Scientist: The target is acyl-coenzyme A thioesterase THEM4, from Gammaproteobacteria.

Target sequence: MAAATSPYDPGSQEATYWQARQRLASATRALNEKLVSTDIDPELAAALTEKIEGLAAELSQAQQVTGLVDMAKRGQRGTIDDVMGELVSVGGRSHPCSPELLWQEEPNRIIGTVTFGQAFEGPPGHVHGGWVAGVLDHLMGMTHVRTGHPGMTGGLSVRYLKPTPLNQRIEVSAQATELDDKRTEVKAEMRFGETTTATAEAIFVRVDREKFGFETP

Starting minibinder: SSEEDVRELERKLEELEREIEEAKREAEASGDPEVRREGRALYNIFKEIIERFKAGALTPEEFFRQIGYEDELAREILRLAEKIERRRR

Folding the sequences together gives this model.
């Protein structure tokens, strides 16, 4: 099935590299979930700390990278857009701290799903509002980039309508609508079933790319 | 055996793929363009999850959470995948 959403050619060096990184991030996210969902006594905590510190020490022996641009320059990692898709903190497929967010893109619209485990708990049994806002912000930014018009925003507004439950598949979406020649409105929502739990909106004001030197992805 | 468990996992994943294809076809039959659009998007999302899992990019626990099914097939896949992973350790 050629409909796989990977940006990499199957069998390429980029595909192999990022698949290994995705599995590592997946295992790390699973560990984080267990750490917050297990009643860990101090003796077990000390033993686990030694193991985790050992892993960190191993990584300190490897070559370090100072950000997404530096990672993209290392070759066989894909484009800067590919690296962002893997390592941004919200939505990055290879990011160990990201909620489990997936999406499909259209020019003015993104539709996706996210599941928040206990590692993202805020109010008991429900997702922390900062993570709700972070996912909505990420979708809106991606939707705006997909319009192909660079712009600047005056802010992000989020409305929390109902608590978003943990450990459930949550539907998310964002849509851009042109208001006029200069402004684009982006709206996003988070839904559990038929219930909207949060909404967000922003206005992007187009800027002249040549005047301000902006580059599109 | 381990080989039998792997073959059974592959069969169950094929069954899951058939289920998401059928759900897509039902959504595409809708007269509502939003339902059709959402159905295609969800299909592509589920296909990505399955492909990443087949490629070894997801742990079984994360695969199950991303699929989000609360049915017997999803639980059978999780149990079998965890069994296979334990034997490899």
């Amino acid at each position: 099935m050629a409909a796989a959403t990977s940006p990499y050619d199957p069998g390429s060096q980029e595909a192999t590299y990022w698949q290994a990184r995705q599995r590592l991030a997946s295992a790390t996210r699973a560990l984080n979930e267990k750490l917050v969902s297990t009643d860990i006594d101090p003796e077990l905590a000390a033993a686990l700390t030694e193991k985790i510190e050992g892993l960190a020490a191993e990584l300190s022996q490897a070559q370090q990278v100072t950000g997404l641009v530096d990672m993209a320059k290392r070759g066989q990692r894909g484009t800067i857009d590919d690296v962002m898709g893997e390592l941004v903190s919200v939505g990055g497929r290879s990011h160990p701290c990201s909620p489990e967010l997936l999406w499909q893109e259209e020019p003015n619209r993104i539709i996706g799903t996210v599941t928040f485990g206990q590692a993202f708990e805020g109010p008991p049994g429900h997702v922390h509002g900062g993570w709700v806002a972070g996912v909505l912000d990420h979708l809106m930014g991606m939707t705006h980039v997909r319009t192909g018009h660079p712009g600047m925003t005056g802010g992000l507004s989020v409305r929390y309508l109902k608590p978003t439950p943990l450990n459930q598949r949550i539907e998310v979406s964002a849509q851009a609508t042109e208001l006029d020649d200069k402004r684009t409105e982006v709206k996003a929502e988070m839904r559990f079933g038929e219930t909207t739990t949060a909404t967000a909106e922003a206005i992007f004001v187009r800027v002249d790319r040549e005047k301000f030197g902006f580059e599109t992805p | 055996s381990s080989e039998e468990d792997v073959r059974e996992l592959e069969r169950k994943l094929e069954e899951l793929e058939r289920e998401i294809e059928e759900a897509k076809r039902e959504a595409e039959a809708s007269g509502d363009p939003e339902v059709r659009r959402e159905g295609r998007a969800l299909y592509n999302i589920f296909k990505e999850i399955i492909e990443r899992f087949k490629a070894g990019a997801l742990t079984p626990e994360e695969f199950f959470r991303q699929i989000g099914y609360e049915d017997e097939l999803a639980r059978e896949i999780l149990r079998l995948a965890e069994k296979i992973e334990r034997r490899r350790r």

All structures and binding outcomes here are computed, not measured.

The first candidate combines p.Glu26Arg, p.Thr59Met and p.Asp71Asn. Of these binder residues, only Thr59 has steady contacts, lying against target Arg23, Ser26 and Ala27. Is it predicted to stick better?

Colleague: Yes, predicted binding improves, making this the parent sequence. Met59 keeps those neighbours and a backbone hydrogen bond to target Ser26, but loses threonine's side-chain bond. Arg26 and Asn71 stay clear of the target, while binder Glu70 gains a salt bridge to target Arg169. Methionine may cover the target helix better, but no swap is isolated.

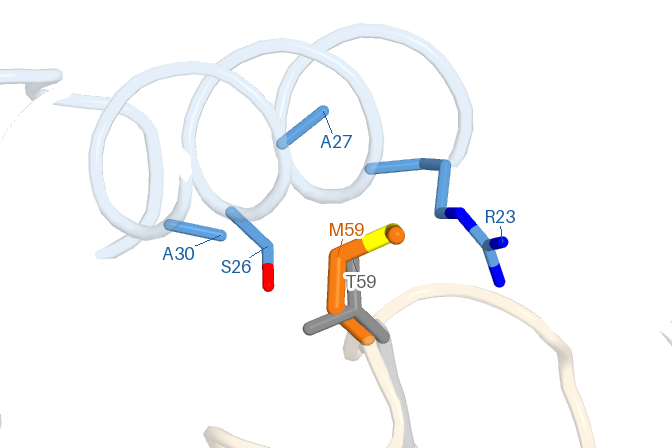
p.Thr59Met beside target Arg23, Ser26, Ala27 and Ala30, with the old side chain gray, the new orange and the target blue. In every panel, a dashed line is a polar contact in that particular model; the text counts only contacts that most of the models share.

Scientist: Met59 rests on that helix. Does p.Met59Tyr make a better or worse binder?

Colleague: A far worse one, by prediction, with no reliable placement on the target. A rigid aromatic ring is probably too bulky here.

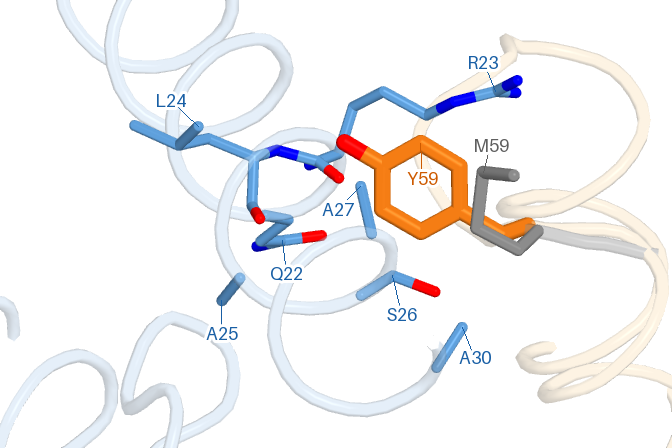
p.Met59Tyr overlaid on the parent's pose, near target residues Gln22 through Ala27 and Ala30.

Scientist: Phe46, in the binder's second helix, leans against target Arg169. Would ordering p.Phe46Asp give me a better binder?

Colleague: The prediction says yes, and it becomes the parent sequence. Asp46 forms a salt bridge with target Arg169, while binder Glu70 loses its own. That arginine seems to prefer a complementary charge here to a ring.

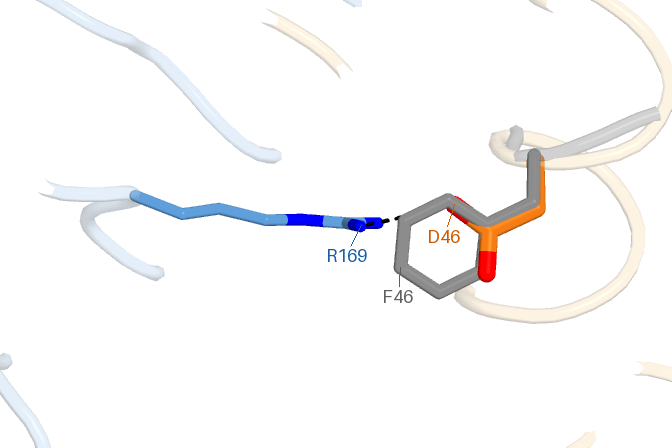
p.Phe46Asp beside target Arg169.

Scientist: Binder Ala41 touches target Gln104 and Ile111, Glu48 touches target Leu102, Ala57 target Gln22, and Gln66 target Glu100 and Leu102. Would p.Ala41His, p.Glu48Phe, p.Ala57Tyr and p.Gln66Arg leave binding unaffected?

Colleague: No, predicted binding drops sharply, and no dependable complex emerges. Every swap adds bulk at the interface, so crowding is plausible, though the culprit is unknown.

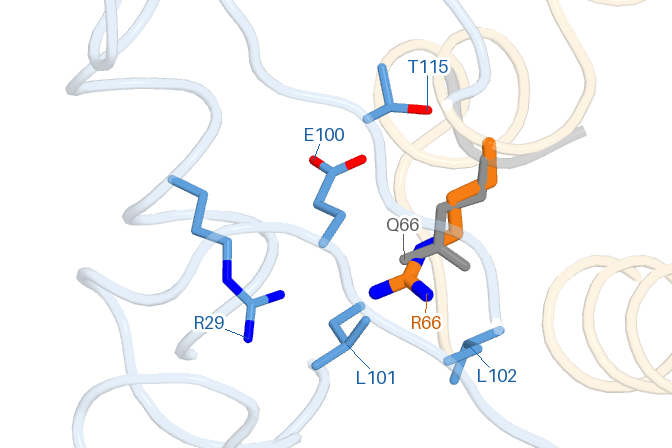
p.Gln66Arg near target Arg29, Glu100, Leu101, Leu102 and Thr115.

Scientist: Binder Ile45 sits on target Leu102, Trp103, Gln104 and Gly112; Gln66 meets target Glu100 and Leu102; Asn71 has no steady partner. Do p.Ile45Leu, p.Gln66Tyr and p.Asn71Asp help or hurt?

Colleague: They hurt predicted binding badly. Leu45 keeps the same neighbours, Tyr66 loses target Glu100, and Asp71 stays unengaged. Hydrogen bonds to target Arg23, Asn167 and Arg169 disappear. Altered side-chain shapes may shift how the binder sits.

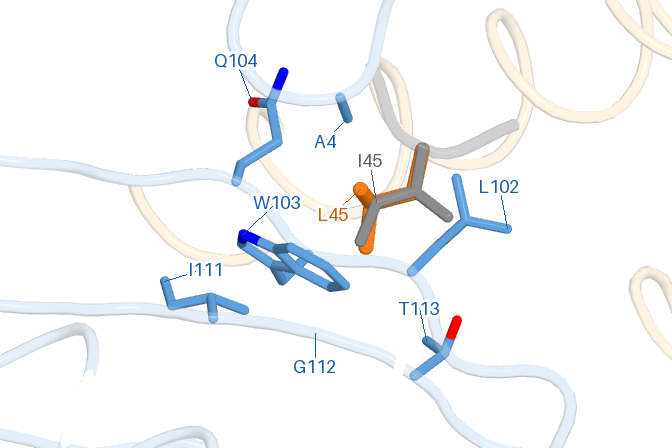
p.Ile45Leu among target Leu102, Trp103, Gln104, Ile111 and Gly112.

Scientist: Next come p.Glu38Arg, p.Gln66Met, p.Leu78Lys and p.Arg87Gln. Binder Glu38 pairs with target Arg191 but lies near target Glu171. Gln66 touches target Glu100 and Leu102; the others lack steady contacts. Does it stick better?

Colleague: Yes, modelled binding improves, and all four enter the parent sequence. Arg38 turns likely repulsion from target Glu171 into a salt bridge. Met66 keeps glutamine's neighbours, perhaps suiting the greasy leucine better. Lys78 and Gln87 remain unengaged, and some contacts with target Arg23 go. The credit can't be divided.

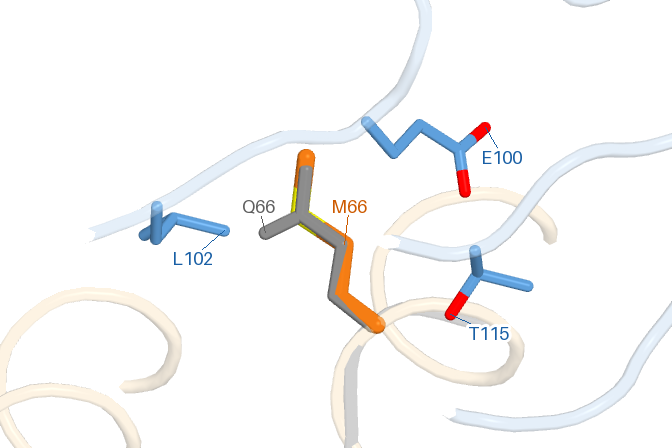
p.Gln66Met beside target Glu100, Leu102 and Thr115.

Scientist: Binder Glu34 pairs with target Arg109, Arg52 touches target Arg93, Ala57 target Gln22, and Met66 target Glu100 and Leu102. Is the binder better or worse with p.Glu34Ala, p.Arg52His, p.Ala57Glu and p.Met66Gln?

Colleague: Worse, as computed. Ala34 loses the salt bridge, His52 only grazes target Gln22, Glu57 adds target Gln19, and Gln66 keeps the same neighbours. Binder Arg37 also loses its bridge to target Glu106. Several losses may add up.

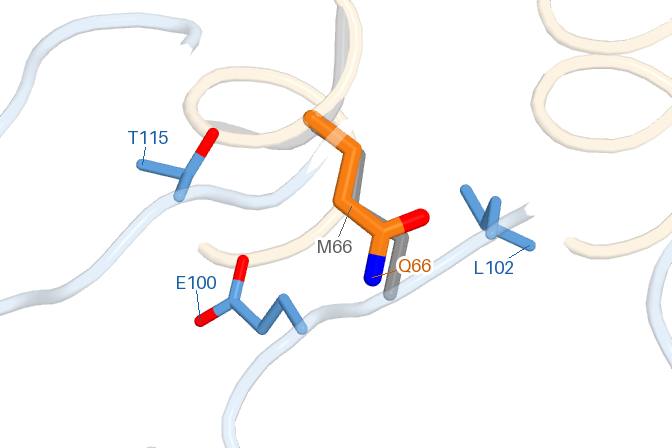
p.Met66Gln beside target Glu100, Leu102 and Thr115.

Scientist: Would ordering p.Ala41Lys, p.Glu48Asp, p.Glu51Tyr and p.Arg52Leu get me a better binder? Ala41 meets target Gln104 and Ile111; the others touch target Leu102, Thr5 and Arg93, respectively.

Colleague: No, the predicted binder is much worse, with no trustworthy binding position. Both candidates enlarging Ala41 fare badly, suggesting little room there, but both also change binder Glu48, among others.

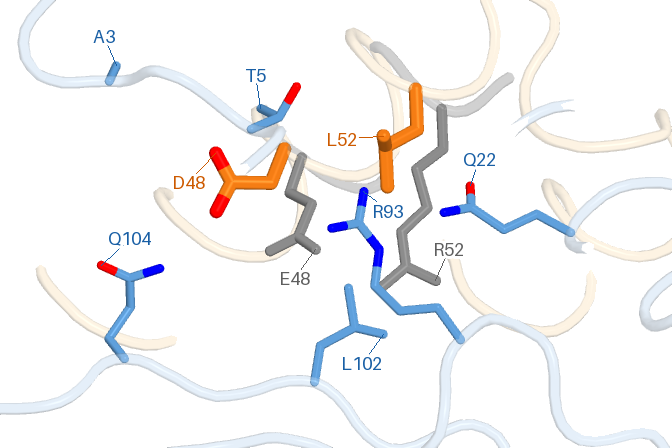
p.Glu48Asp and p.Arg52Leu overlaid on the parent's pose, near target Thr5, Gln22, Arg93, Leu102 and Gln104.

Scientist: In the binder's third helix, Glu62 pairs with target Arg29, Arg65 pairs with target Glu100, and Ile67's backbone bonds to target Arg169. Is binding indifferent to p.Glu62Asn, p.Arg65His and p.Ile67Ala?

Colleague: No, it is expected to drop. Asn62 hydrogen-bonds to target Ser26 and Glu100, and His65 retains a backbone bond to target Thr115, but both salt bridges vanish. Ala67 merely brushes target Arg169. Neutral replacements probably can't make up for those charge pairs.

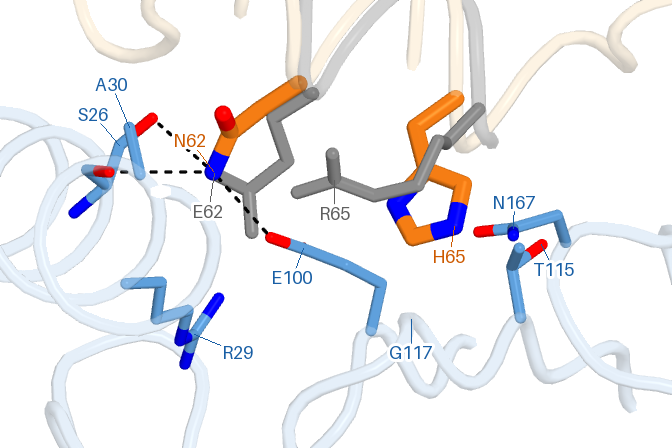
p.Arg65His and p.Glu62Asn near target Ser26, Arg29, Glu100 and Thr115.

Scientist: Binder Arg40 pairs with target Glu106, Leu58 skims target Ser26, and Glu61 has no steady partner. Do p.Arg40Asn, p.Leu58Phe and p.Glu61Asp help or hurt?

Colleague: They hurt, according to the prediction. Phe58 gains a backbone bond to target Arg23, but neither Asn40 nor Asp61 engages the target. Losing the salt bridge at position 40 is a plausible cause.

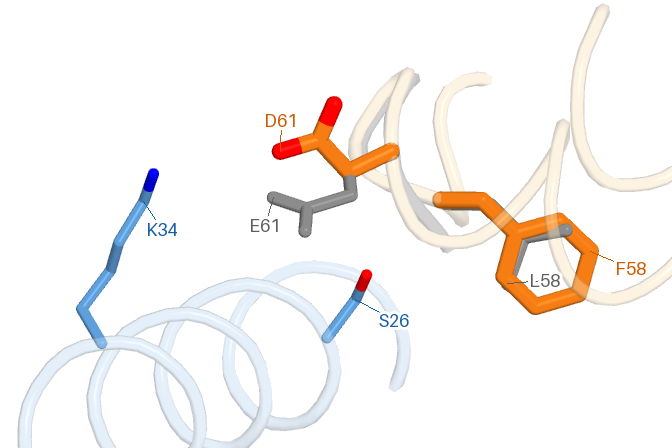
p.Leu58Phe and p.Glu61Asp near target Ser26 and Lys34.

Scientist: Do p.Ser2Ala, p.Glu10Arg, p.Ala57Val and p.Gln87Arg make it stick better? Only Ala57 has a steady partner, target Gln22.

Colleague: No, predicted binding stays roughly level, so the parent sequence stands. Val57 also reaches target Gln19, while the others remain unengaged. That extra contact apparently adds little.

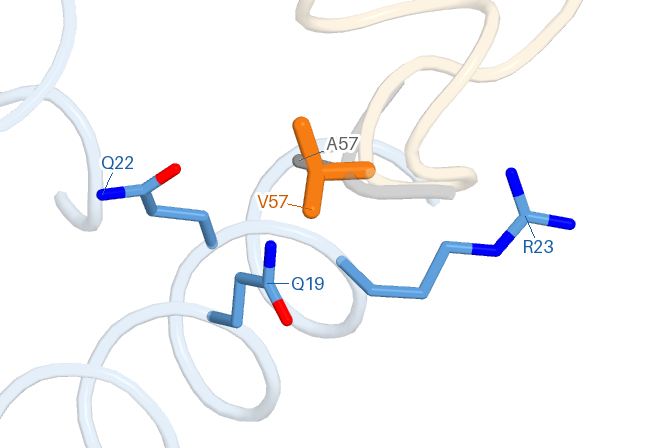
p.Ala57Val beside target Gln19, Gln22 and Arg23.

Scientist: Tyr69, in a binder loop, rests against target Asn167. Is p.Tyr69Phe better or worse?

Colleague: Neither; the predicted binder is comparable. Phe69 keeps the contact, so the hydroxyl looks dispensable.

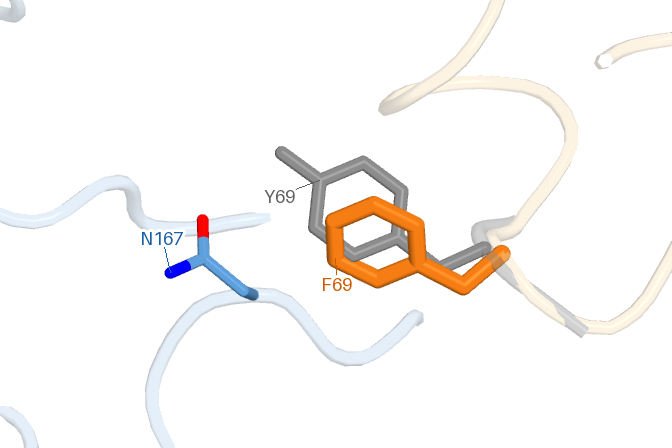
p.Tyr69Phe beside target Asn167.

Scientist: Binder Met59 now touches target Ser26 and Ala27. Would ordering p.Met59Leu give me something better?

Colleague: No, the prediction is for an equivalent binder. Leu59 keeps those contacts and the backbone bond, and reaches target Arg23. The site seems to accept medium-sized hydrophobic chains, though not tyrosine.

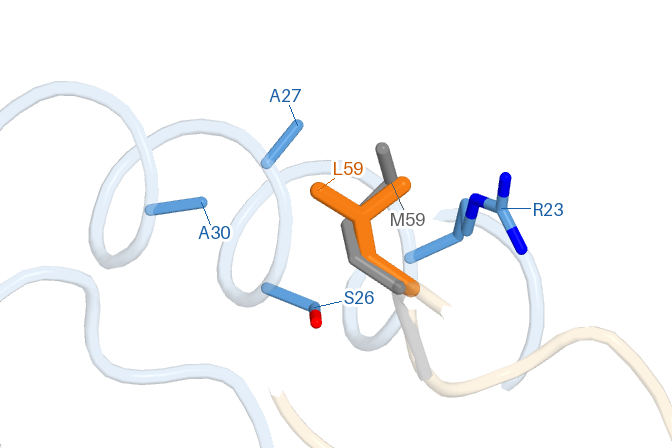
p.Met59Leu beside target Arg23, Ser26, Ala27 and Ala30.

Scientist: Binder Glu34 pairs with target Arg109, Arg37 pairs with target Glu106 while near Arg109, Asn44 hydrogen-bonds to target Gln104, and Ala57 touches target Gln22. Would p.Glu34Arg, p.Arg37Ser, p.Asn44Tyr and p.Ala57Arg leave binding unaffected?

Colleague: Yes, predicted binding is essentially unchanged. Both salt bridges go, but Ser37 hydrogen-bonds to target Glu106, Tyr44 lies against target Gln104, and Arg57 hydrogen-bonds to target Gln22. Either those bridges matter little, or the new contacts and reduced repulsion from target Arg109 compensate.

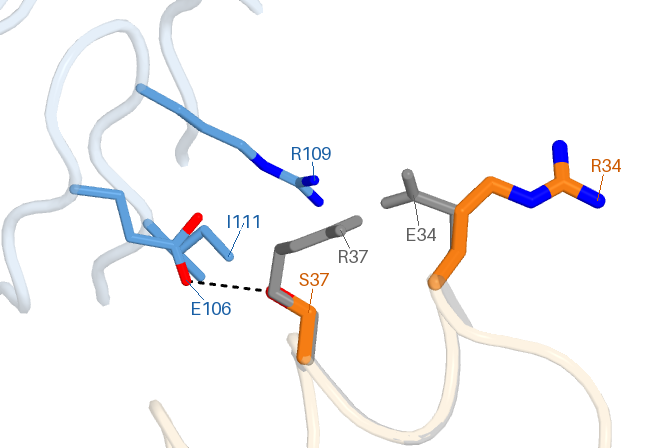
p.Arg37Ser and p.Glu34Arg near target Glu106, Arg109 and Ile111.

Scientist: Binder Tyr69 still touches target Asn167. Does p.Tyr69Leu help or hurt?

Colleague: Neither, as modelled. Leu69 holds the same contact, so even the ring seems optional.

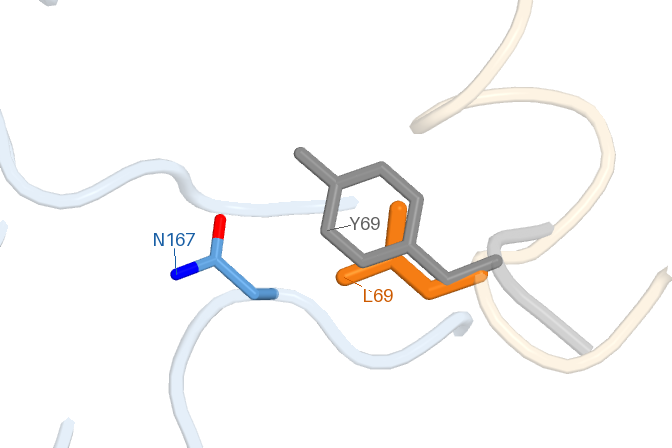
p.Tyr69Leu beside target Asn167.

Scientist: Which design is best overall?

Colleague: The parent sequence carrying p.Glu26Arg, p.Glu38Arg, p.Phe46Asp, p.Thr59Met, p.Gln66Met, p.Asp71Asn, p.Leu78Lys and p.Arg87Gln. It is predicted to bind far better than the start, with a confidently modelled interface.

Final sequence: SSEEDVRELERKLEELEREIEEAKRRAEASGDPEVRRRGRALYNIDKEIIERFKAGALMPEEFFRMIGYENELAREIKRLAEKIERQRR

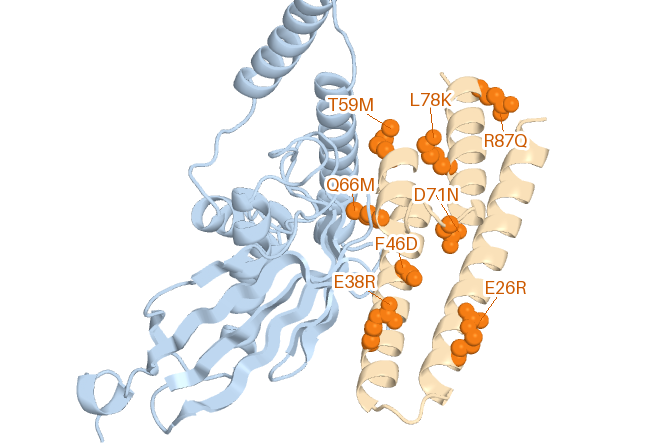
The final complex, with the target pale blue, the binder pale orange and changed side chains as orange spheres.

Scientist: What does this target want from a binder?

Colleague: The predictions favor hydrophobic cover of the target strand around Leu102, from binder Ile45, Ile49 and Met66, with a small Ala41 alongside. Binder position 59 suits methionine or leucine against the target helix.

They also favor matched charges. The clearest case is binder Asp46 opposite target Arg169. Evidence from combined swaps supports binder Arg38, Arg40 and Arg65 facing target Glu171, Glu106 and Glu100, respectively, and binder Glu62 facing target Arg29.

Binder position 69 accepts tyrosine, phenylalanine or leucine, and positions 34, 37, 44 and 57 appear adaptable. Avoid tyrosine at 59 and, more tentatively, bulk at 41, arginine or tyrosine at 66, and replacing Ile45, Glu48 or Arg52.